A lysine near the end of a helix stands at the centre of this site on a YjgF-like protein from Coleophoma, offering a binder both a long carbon stem and a charged tip.

The target sequence: MSLPPSTPSIETFHPAGYPAAPPNMSHVVRAGNMVYTSGQIALDLNGCIPSGFEDQVTVALENLGRCLEAAEAKVSDIVHIRYYIVDFDPTLTTQPHNKYLLKFLNGHRPCCTLVPVPYLAKSEFKFEIEAVAAISV

The starting design, a 92-residue minibinder: SGGMTREDIERGIAILEQAKGNVRDPSKIAKSIDDVIRMFGELLAKVDPSEIKSDPAFDRMAEALQELSQARTPEQAEKALRELIAFLEARR

Predicted complex (target, then binder):
């Protein structure tokens, strides 16, 4: 009879090319086979924030991909994404972020939640995304 | 540059034509829609984001996929599928 672990194994990961995480967070955490990312924003590896919304979506998704890769998770392992949009307009016939999500997800269809928000950590950020993934054995 | 190959486009059109043939078959249509959505995600994965940003056809493509996923009648599904076929035909 095997005994269950008394405390779940928790590991943190540093995505390639990222600066060190702030003192109060990790970019990526794995607990057993579950992977959690911090919210990814449109700050590129050179420290630049694009001014255009669509470019911000692209950069944030690239950063999310780096987080998943650091924990050896694939996009197809994503269970849930939650993303936050500043100045979200629900009346648009076509939401400008959707084509980039389609590209990033590469045919994968996870659970999704969109959260319109008044602002993010800096006034320049217009898009933020986090993911939960399950690595299969 | 990388992008959609001629083979990708021809295969995509074949998948879309099969889906269009299934719009009146309740036993096949849900899977056909799923196959179409998955295929477009795979195709877009090959396209540079700057091209996606600069060409408004990608907005129309994303809209057609949404219309397909939300279609309540075979006619709505067929209309969306024709728009998606036109998108790929323009890139042949």
């Amino acid at each position: 009879m095997s005994l269950p672990p008394s405390t779940p194994s928790i590991e943190t990961f540093h995505p390639a090319g990222y600066p060190a995480a702030p003192p109060n967070m990790s970019h990526v955490v794995r607990a057993g086979n579950m992977v959690y990312t911090s919210g990814q924003i449109a700050l590129d590896l050179n420290g630049c924030i694009p001014s255009g919304f669509e470019d911000q979506v692209t950069v944030a998704l690239e950063n999310l991909g780096r987080c998943l890769e650091a924990a050896e998770a694939k996009v197809s392992d994503i269970v849930h994404i939650r993303y936050y949009i500043v100045d979200f307009d629900p009346t648009l016939t076509t939401q400008p972020h959707n084509k980039y999500l389609l590209k990033f997800l590469n045919g994968h269809r996870p659970c999704c939640t969109l959260v319109p928000v008044p602002y993010l950590a800096k006034s320049e950020f217009k898009f933020e995304i986090e993911a939960v993934a399950a690595i299969s054995v | 540059s990388g992008g959609m190959t001629r083979e990708d486009i021809e295969r995509g059109i074949a998948i879309l034509e099969q889906a269009k043939g299934n719009v009146r078959d309740p036993s096949k249509i849900a899977k056909s829609i799923d196959d179409v959505i998955r295929m477009f995600g795979e195709l877009l994965a090959k396209v540079d984001p700057s091209e996606i940003k600069s060409d408004p056809a990608f907005d129309r493509m994303a809209e057609a996929l949404q219309e397909l996923s939300q279609a309540r009648t075979p006619e709505q599904a067929e209309k969306a599928l024709r728009e998606l076929i036109a998108f790929l035909e323009a890139r042949r």

That lysine is the target's Lys103. The binder's second, third and fourth helices meet the helix carrying it, a neighbouring helix and the adjoining loops. Every structure and binding outcome here comes from computation rather than experiment.

Suppose the binder has glutamate in place of Leu44, on its second helix: what happens to binding? It is predicted to weaken greatly. Leucine rests against the target's Leu102 and Lys103, with a backbone hydrogen bond to the latter. Glutamate loses that bond but still touches both and adds Lys99. Burying a charge beside Leu102 is probably costly, even with lysines nearby.

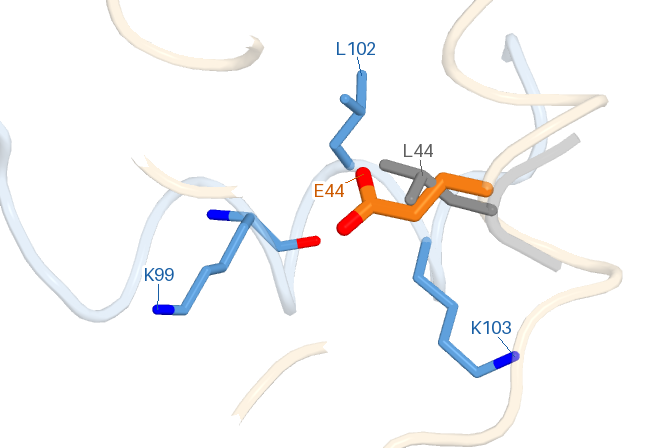
Glutamate (orange) in place of the binder's Leu44 (gray), with the target's Lys99, Leu102 and Lys103 in blue. Each close-up shows one of several predicted models, with close polar atoms joined by dashes; only those that persist from model to model count as bonds in the text.

Would phenylalanine in place of Lys53, on the binder's third helix, help or hurt? It hurts badly in the prediction. Lysine forms a salt bridge with the target's Asp55, whereas the ring only leans on Glu54. This acidic patch seems to favor a positive partner.

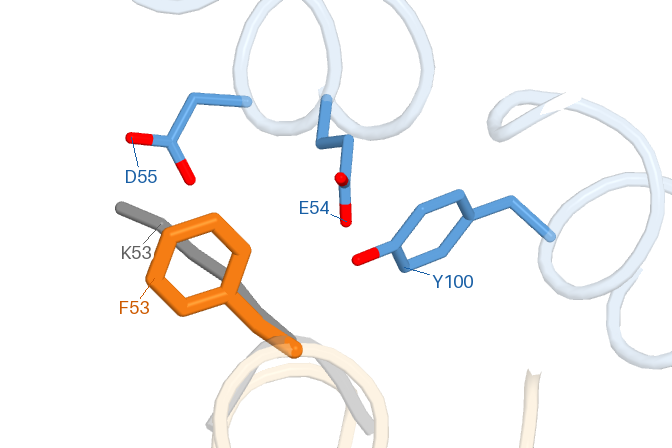
Phenylalanine in place of Lys53, near the target's Glu54, Asp55 and Tyr100.

With alanine in place of neighbouring Ile52, does the binder hold more tightly or more loosely? Much more loosely, the model says. Isoleucine nestles against the target's Lys99, Tyr100 and Lys103. Alanine makes just a backbone hydrogen bond to Lys99, presumably leaving a hollow between the lysine stems and the ring.

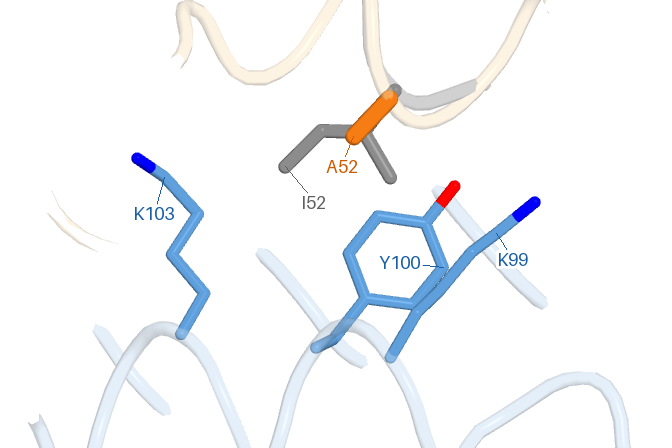
Alanine in place of Ile52, with the target's Lys99, Tyr100 and Lys103.

Does glutamine in place of Glu42, on the binder's second helix, weaken binding? No, predicted binding strengthens. Both side chains only graze the target's Asn106 and Gly107, and the binder's Leu65 loses touch with Leu102, so the contacts do not explain the gain. Gln42 is carried forward in the running best.

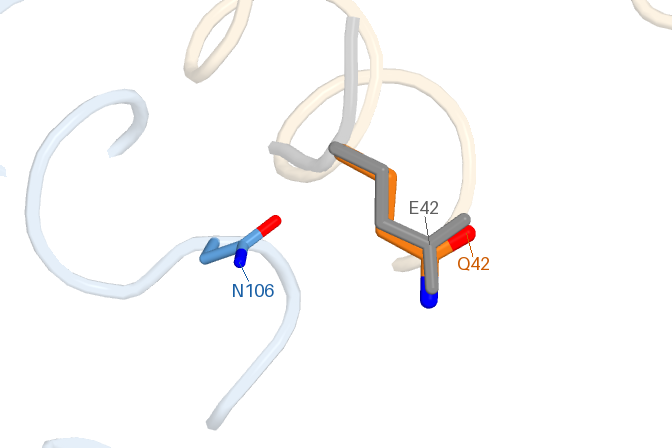
Glutamine in place of Glu42, beside the target's Asn106.

What if the binder carries glutamate in place of Gly41, on the same helix? Binding is expected to fall sharply. Glycine lies just within reach of the target's Leu102, Lys103, Asn106 and Gly107. With glutamate the complex cannot be modelled reliably, so any explanation is tentative, but there may be no room for so large a side chain.

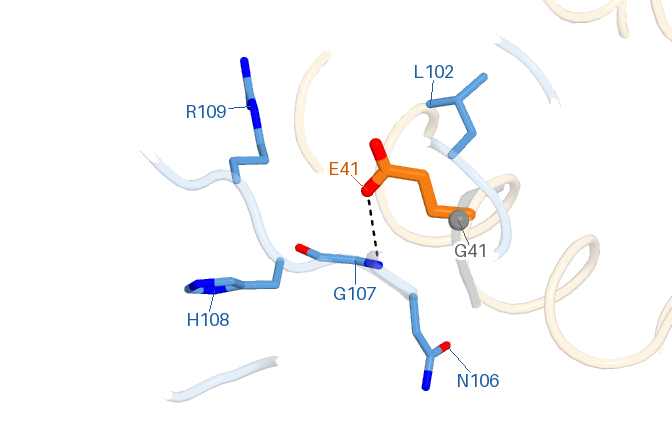
Glutamate in place of Gly41, with the target's Leu102, Asn106, Gly107, His108 and Arg109.

Would leucine in place of the binder's Ile52 help or hurt? It is predicted to help. Leucine keeps the contacts with the target's Lys99, Tyr100 and Lys103, while the binder's Lys53 shifts its packing from Asp55 to Glu54 and gains a backbone hydrogen bond to Tyr100. Branching farther from the backbone may fit this niche better. Leu52 joins the running best.

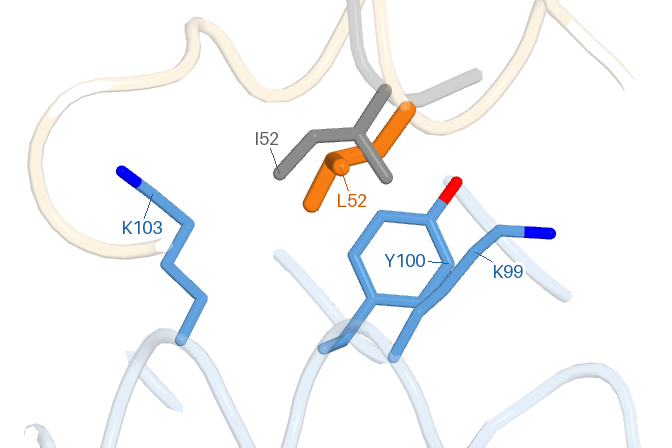
Leucine in place of Ile52, with the target's Lys99, Tyr100 and Lys103.

Is the binder's grip tighter or looser with glutamine in place of Leu44? Far looser, as computed. Glutamine hydrogen-bonds to the backbone of the target's Lys99 but gives up Leu102 and the backbone bond to Lys103. The binder's Pro49 and Lys53 also shed contacts. Even an uncharged polar group appears ill suited here.

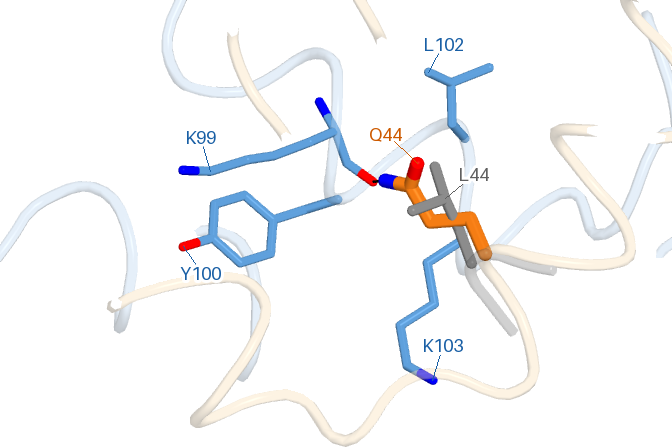
Glutamine in place of Leu44, with the target's Lys99, Tyr100, Leu102 and Lys103.

Does asparagine in place of Asp59, on the binder's fourth helix, weaken binding? Yes, according to the prediction. Aspartate lies against the target's Lys99 and forms a salt bridge with it, while asparagine offers only a hydrogen bond. Their shapes are similar, which points to the lost charge.

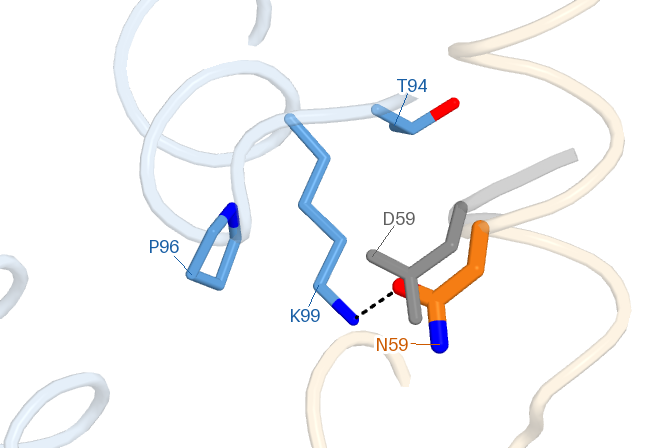
Asparagine in place of Asp59, with the target's Thr94, Pro96 and Lys99.

Suppose the binder takes valine in place of Leu52: how does binding respond? It is expected to weaken. Valine still touches the target's Lys99 and Tyr100 but misses Lys103, and the binder's Lys53 loses its backbone bond to Tyr100. The shorter side chain probably underfills the niche.

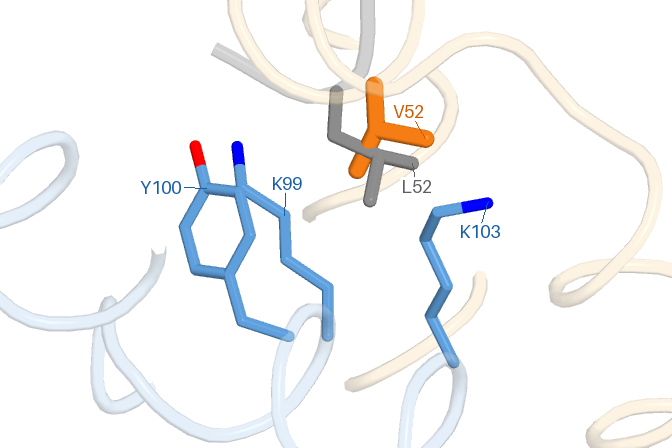
Valine in place of Leu52, with the target's Lys99, Tyr100 and Lys103.

Would valine in place of Glu63, on the binder's fourth helix, help or hurt? Neither, really: predicted binding holds about level. Glutamate touches the target's Thr93 and hydrogen-bonds to Thr94, whereas valine simply rests on Thr94. That bond seems dispensable, and the running best keeps Glu63.

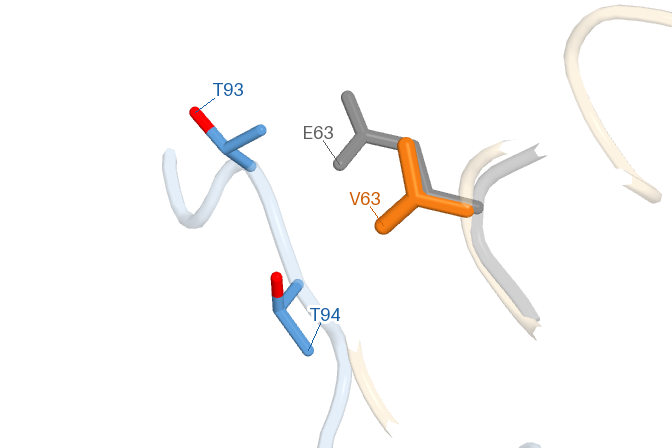
Valine in place of Glu63, beside the target's Thr93 and Thr94.

With glutamine in place of Arg38, on its second helix, does the binder hold more tightly or more loosely than the running best? More loosely, in the model. Arginine lies across the target's Gly107, which glutamine hardly reaches. Glycine leaves the backbone exposed, and arginine's length may be what lets it cover that surface.

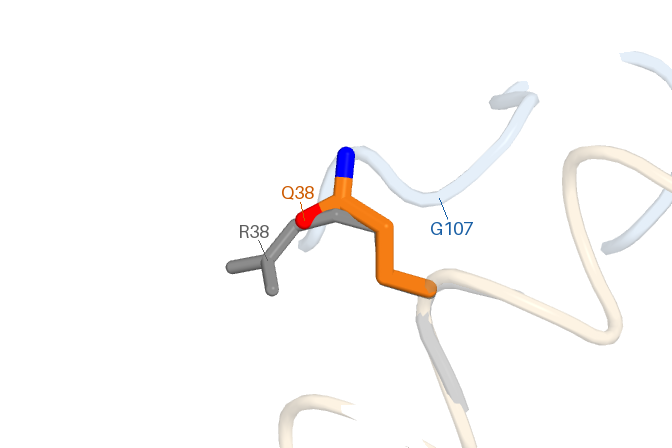
Glutamine in place of Arg38, near the target's Gly107.

Does phenylalanine in place of Ala62, on the binder's fourth helix, weaken binding? No, it is predicted to strengthen it. Alanine only brushes the target's Asn98, Lys99 and Leu102, while the ring settles onto Asn98 and Leu102. The binder's Met61 also reaches Leu102, and its Arg38 gains a hydrogen bond to the backbone of Gly107. Covering the greasy leucine plausibly explains the gain, and Phe62 enters the running best.

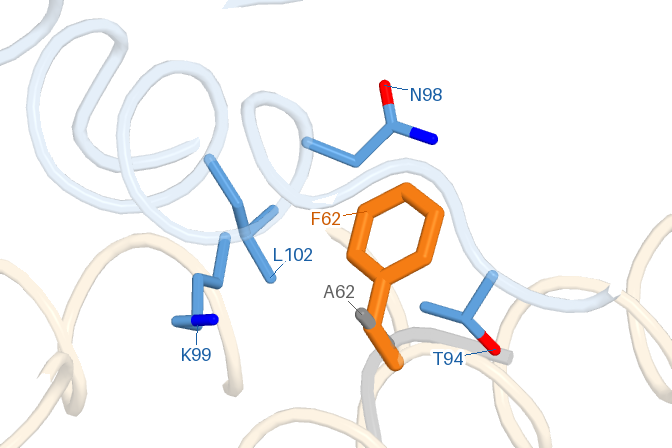
Phenylalanine in place of Ala62, with the target's Thr94, Asn98, Lys99 and Leu102.

What happens if the binder now has methionine in place of Leu44? Computed binding changes little. Methionine stays against the target's Leu102 and Lys103, though it drops leucine's contact with Lys99 and backbone bond to Lys103. Another nonpolar side chain appears to serve about as well, and Leu44 stays.

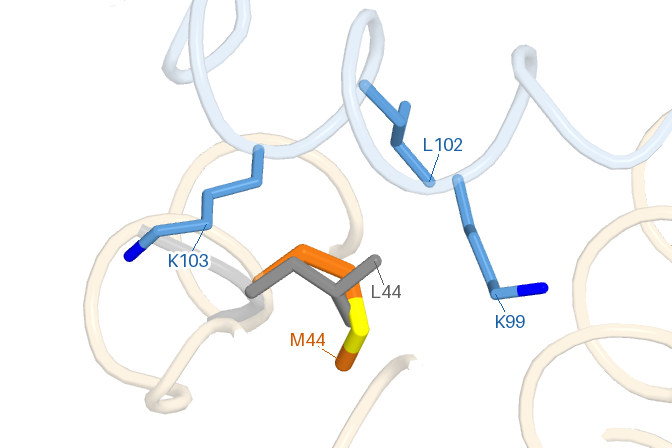
Methionine in place of Leu44, with the target's Lys99, Leu102 and Lys103.

With Phe62 present, would valine in place of the binder's Leu52 help or hurt? It hurts predicted binding again. Valine keeps the target's Lys99 and Tyr100 but loses Lys103, which supports the inference that reach matters here.

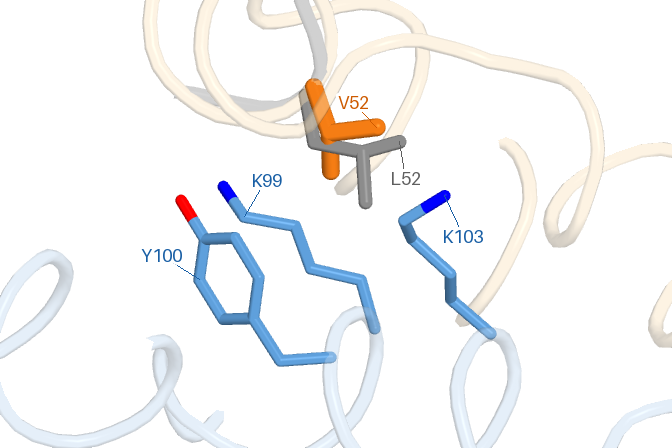
Valine in place of Leu52 in the Phe62 design, with the target's Lys99, Tyr100 and Lys103.

Does the binder hold more tightly or more loosely with alanine in place of Leu44? Neither; it is modelled to bind about as well, and the mutation is not kept. Alanine touches the target's Leu102 and Lys103, losing Lys99 and the backbone bond as methionine does. Polarity therefore seems to matter more than size, although the polar residues were tried before Phe62 arrived.

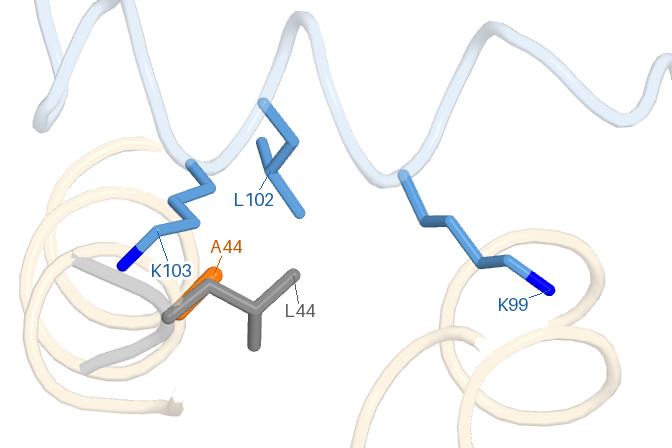
Alanine in place of Leu44, with the target's Lys99, Leu102 and Lys103.

Does serine in place of the binder's Asp59 weaken binding? Yes, predicted binding drops. Like asparagine, serine trades the salt bridge with the target's Lys99 for a hydrogen bond. The binder's Gln66 gains a bond to the backbone of Thr93, while its Arg38 loses the one to Gly107. Both neutral replacements suggest that Lys99 prefers a negative partner.

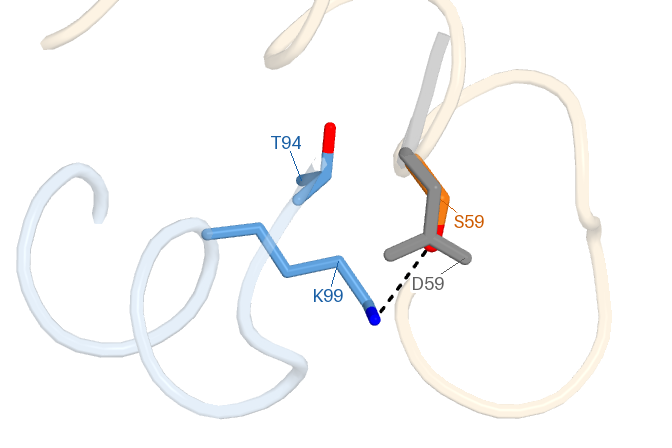
Serine in place of Asp59, with the target's Thr94 and Lys99.

The best design overall carries Gln42, Leu52 and Phe62. Its interface is modelled with confidence, and its predicted binding is far better than the starting design's.

Its sequence: SGGMTREDIERGIAILEQAKGNVRDPSKIAKSIDDVIRMFGQLLAKVDPSELKSDPAFDRMFEALQELSQARTPEQAEKALRELIAFLEARR

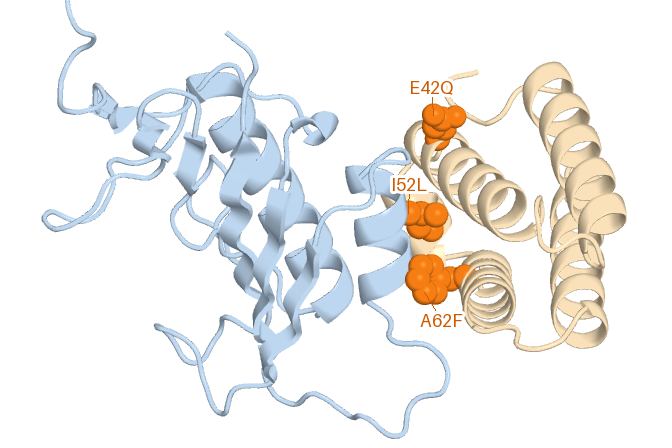
The final complex, with the target pale blue, the binder pale orange and the side chains that differ from the start as orange spheres.

For this target, the predictions favor a nonpolar centre flanked by matched charges. The centre needs leucine at binder position 52, spanning the target's Lys99, Tyr100 and Lys103, and a nonpolar residue at 44, where size is flexible. It also benefits from phenylalanine at 62, covering Asn98 and Leu102.

Around these, the predictions favor keeping the binder's Lys53 opposite the target's Asp55, Asp59 opposite Lys99, and Arg38 over Gly107. Glutamine is preferred at binder position 42 for unclear reasons, and 63 tolerates valine. The binder's Asp34 also pairs with the target's Arg109, though no trial tests it. The changes to avoid are polar residues at 44, shorter side chains at 52, loss of the charges at 38, 53 or 59, and glutamate, or probably anything bulky, in place of Gly41.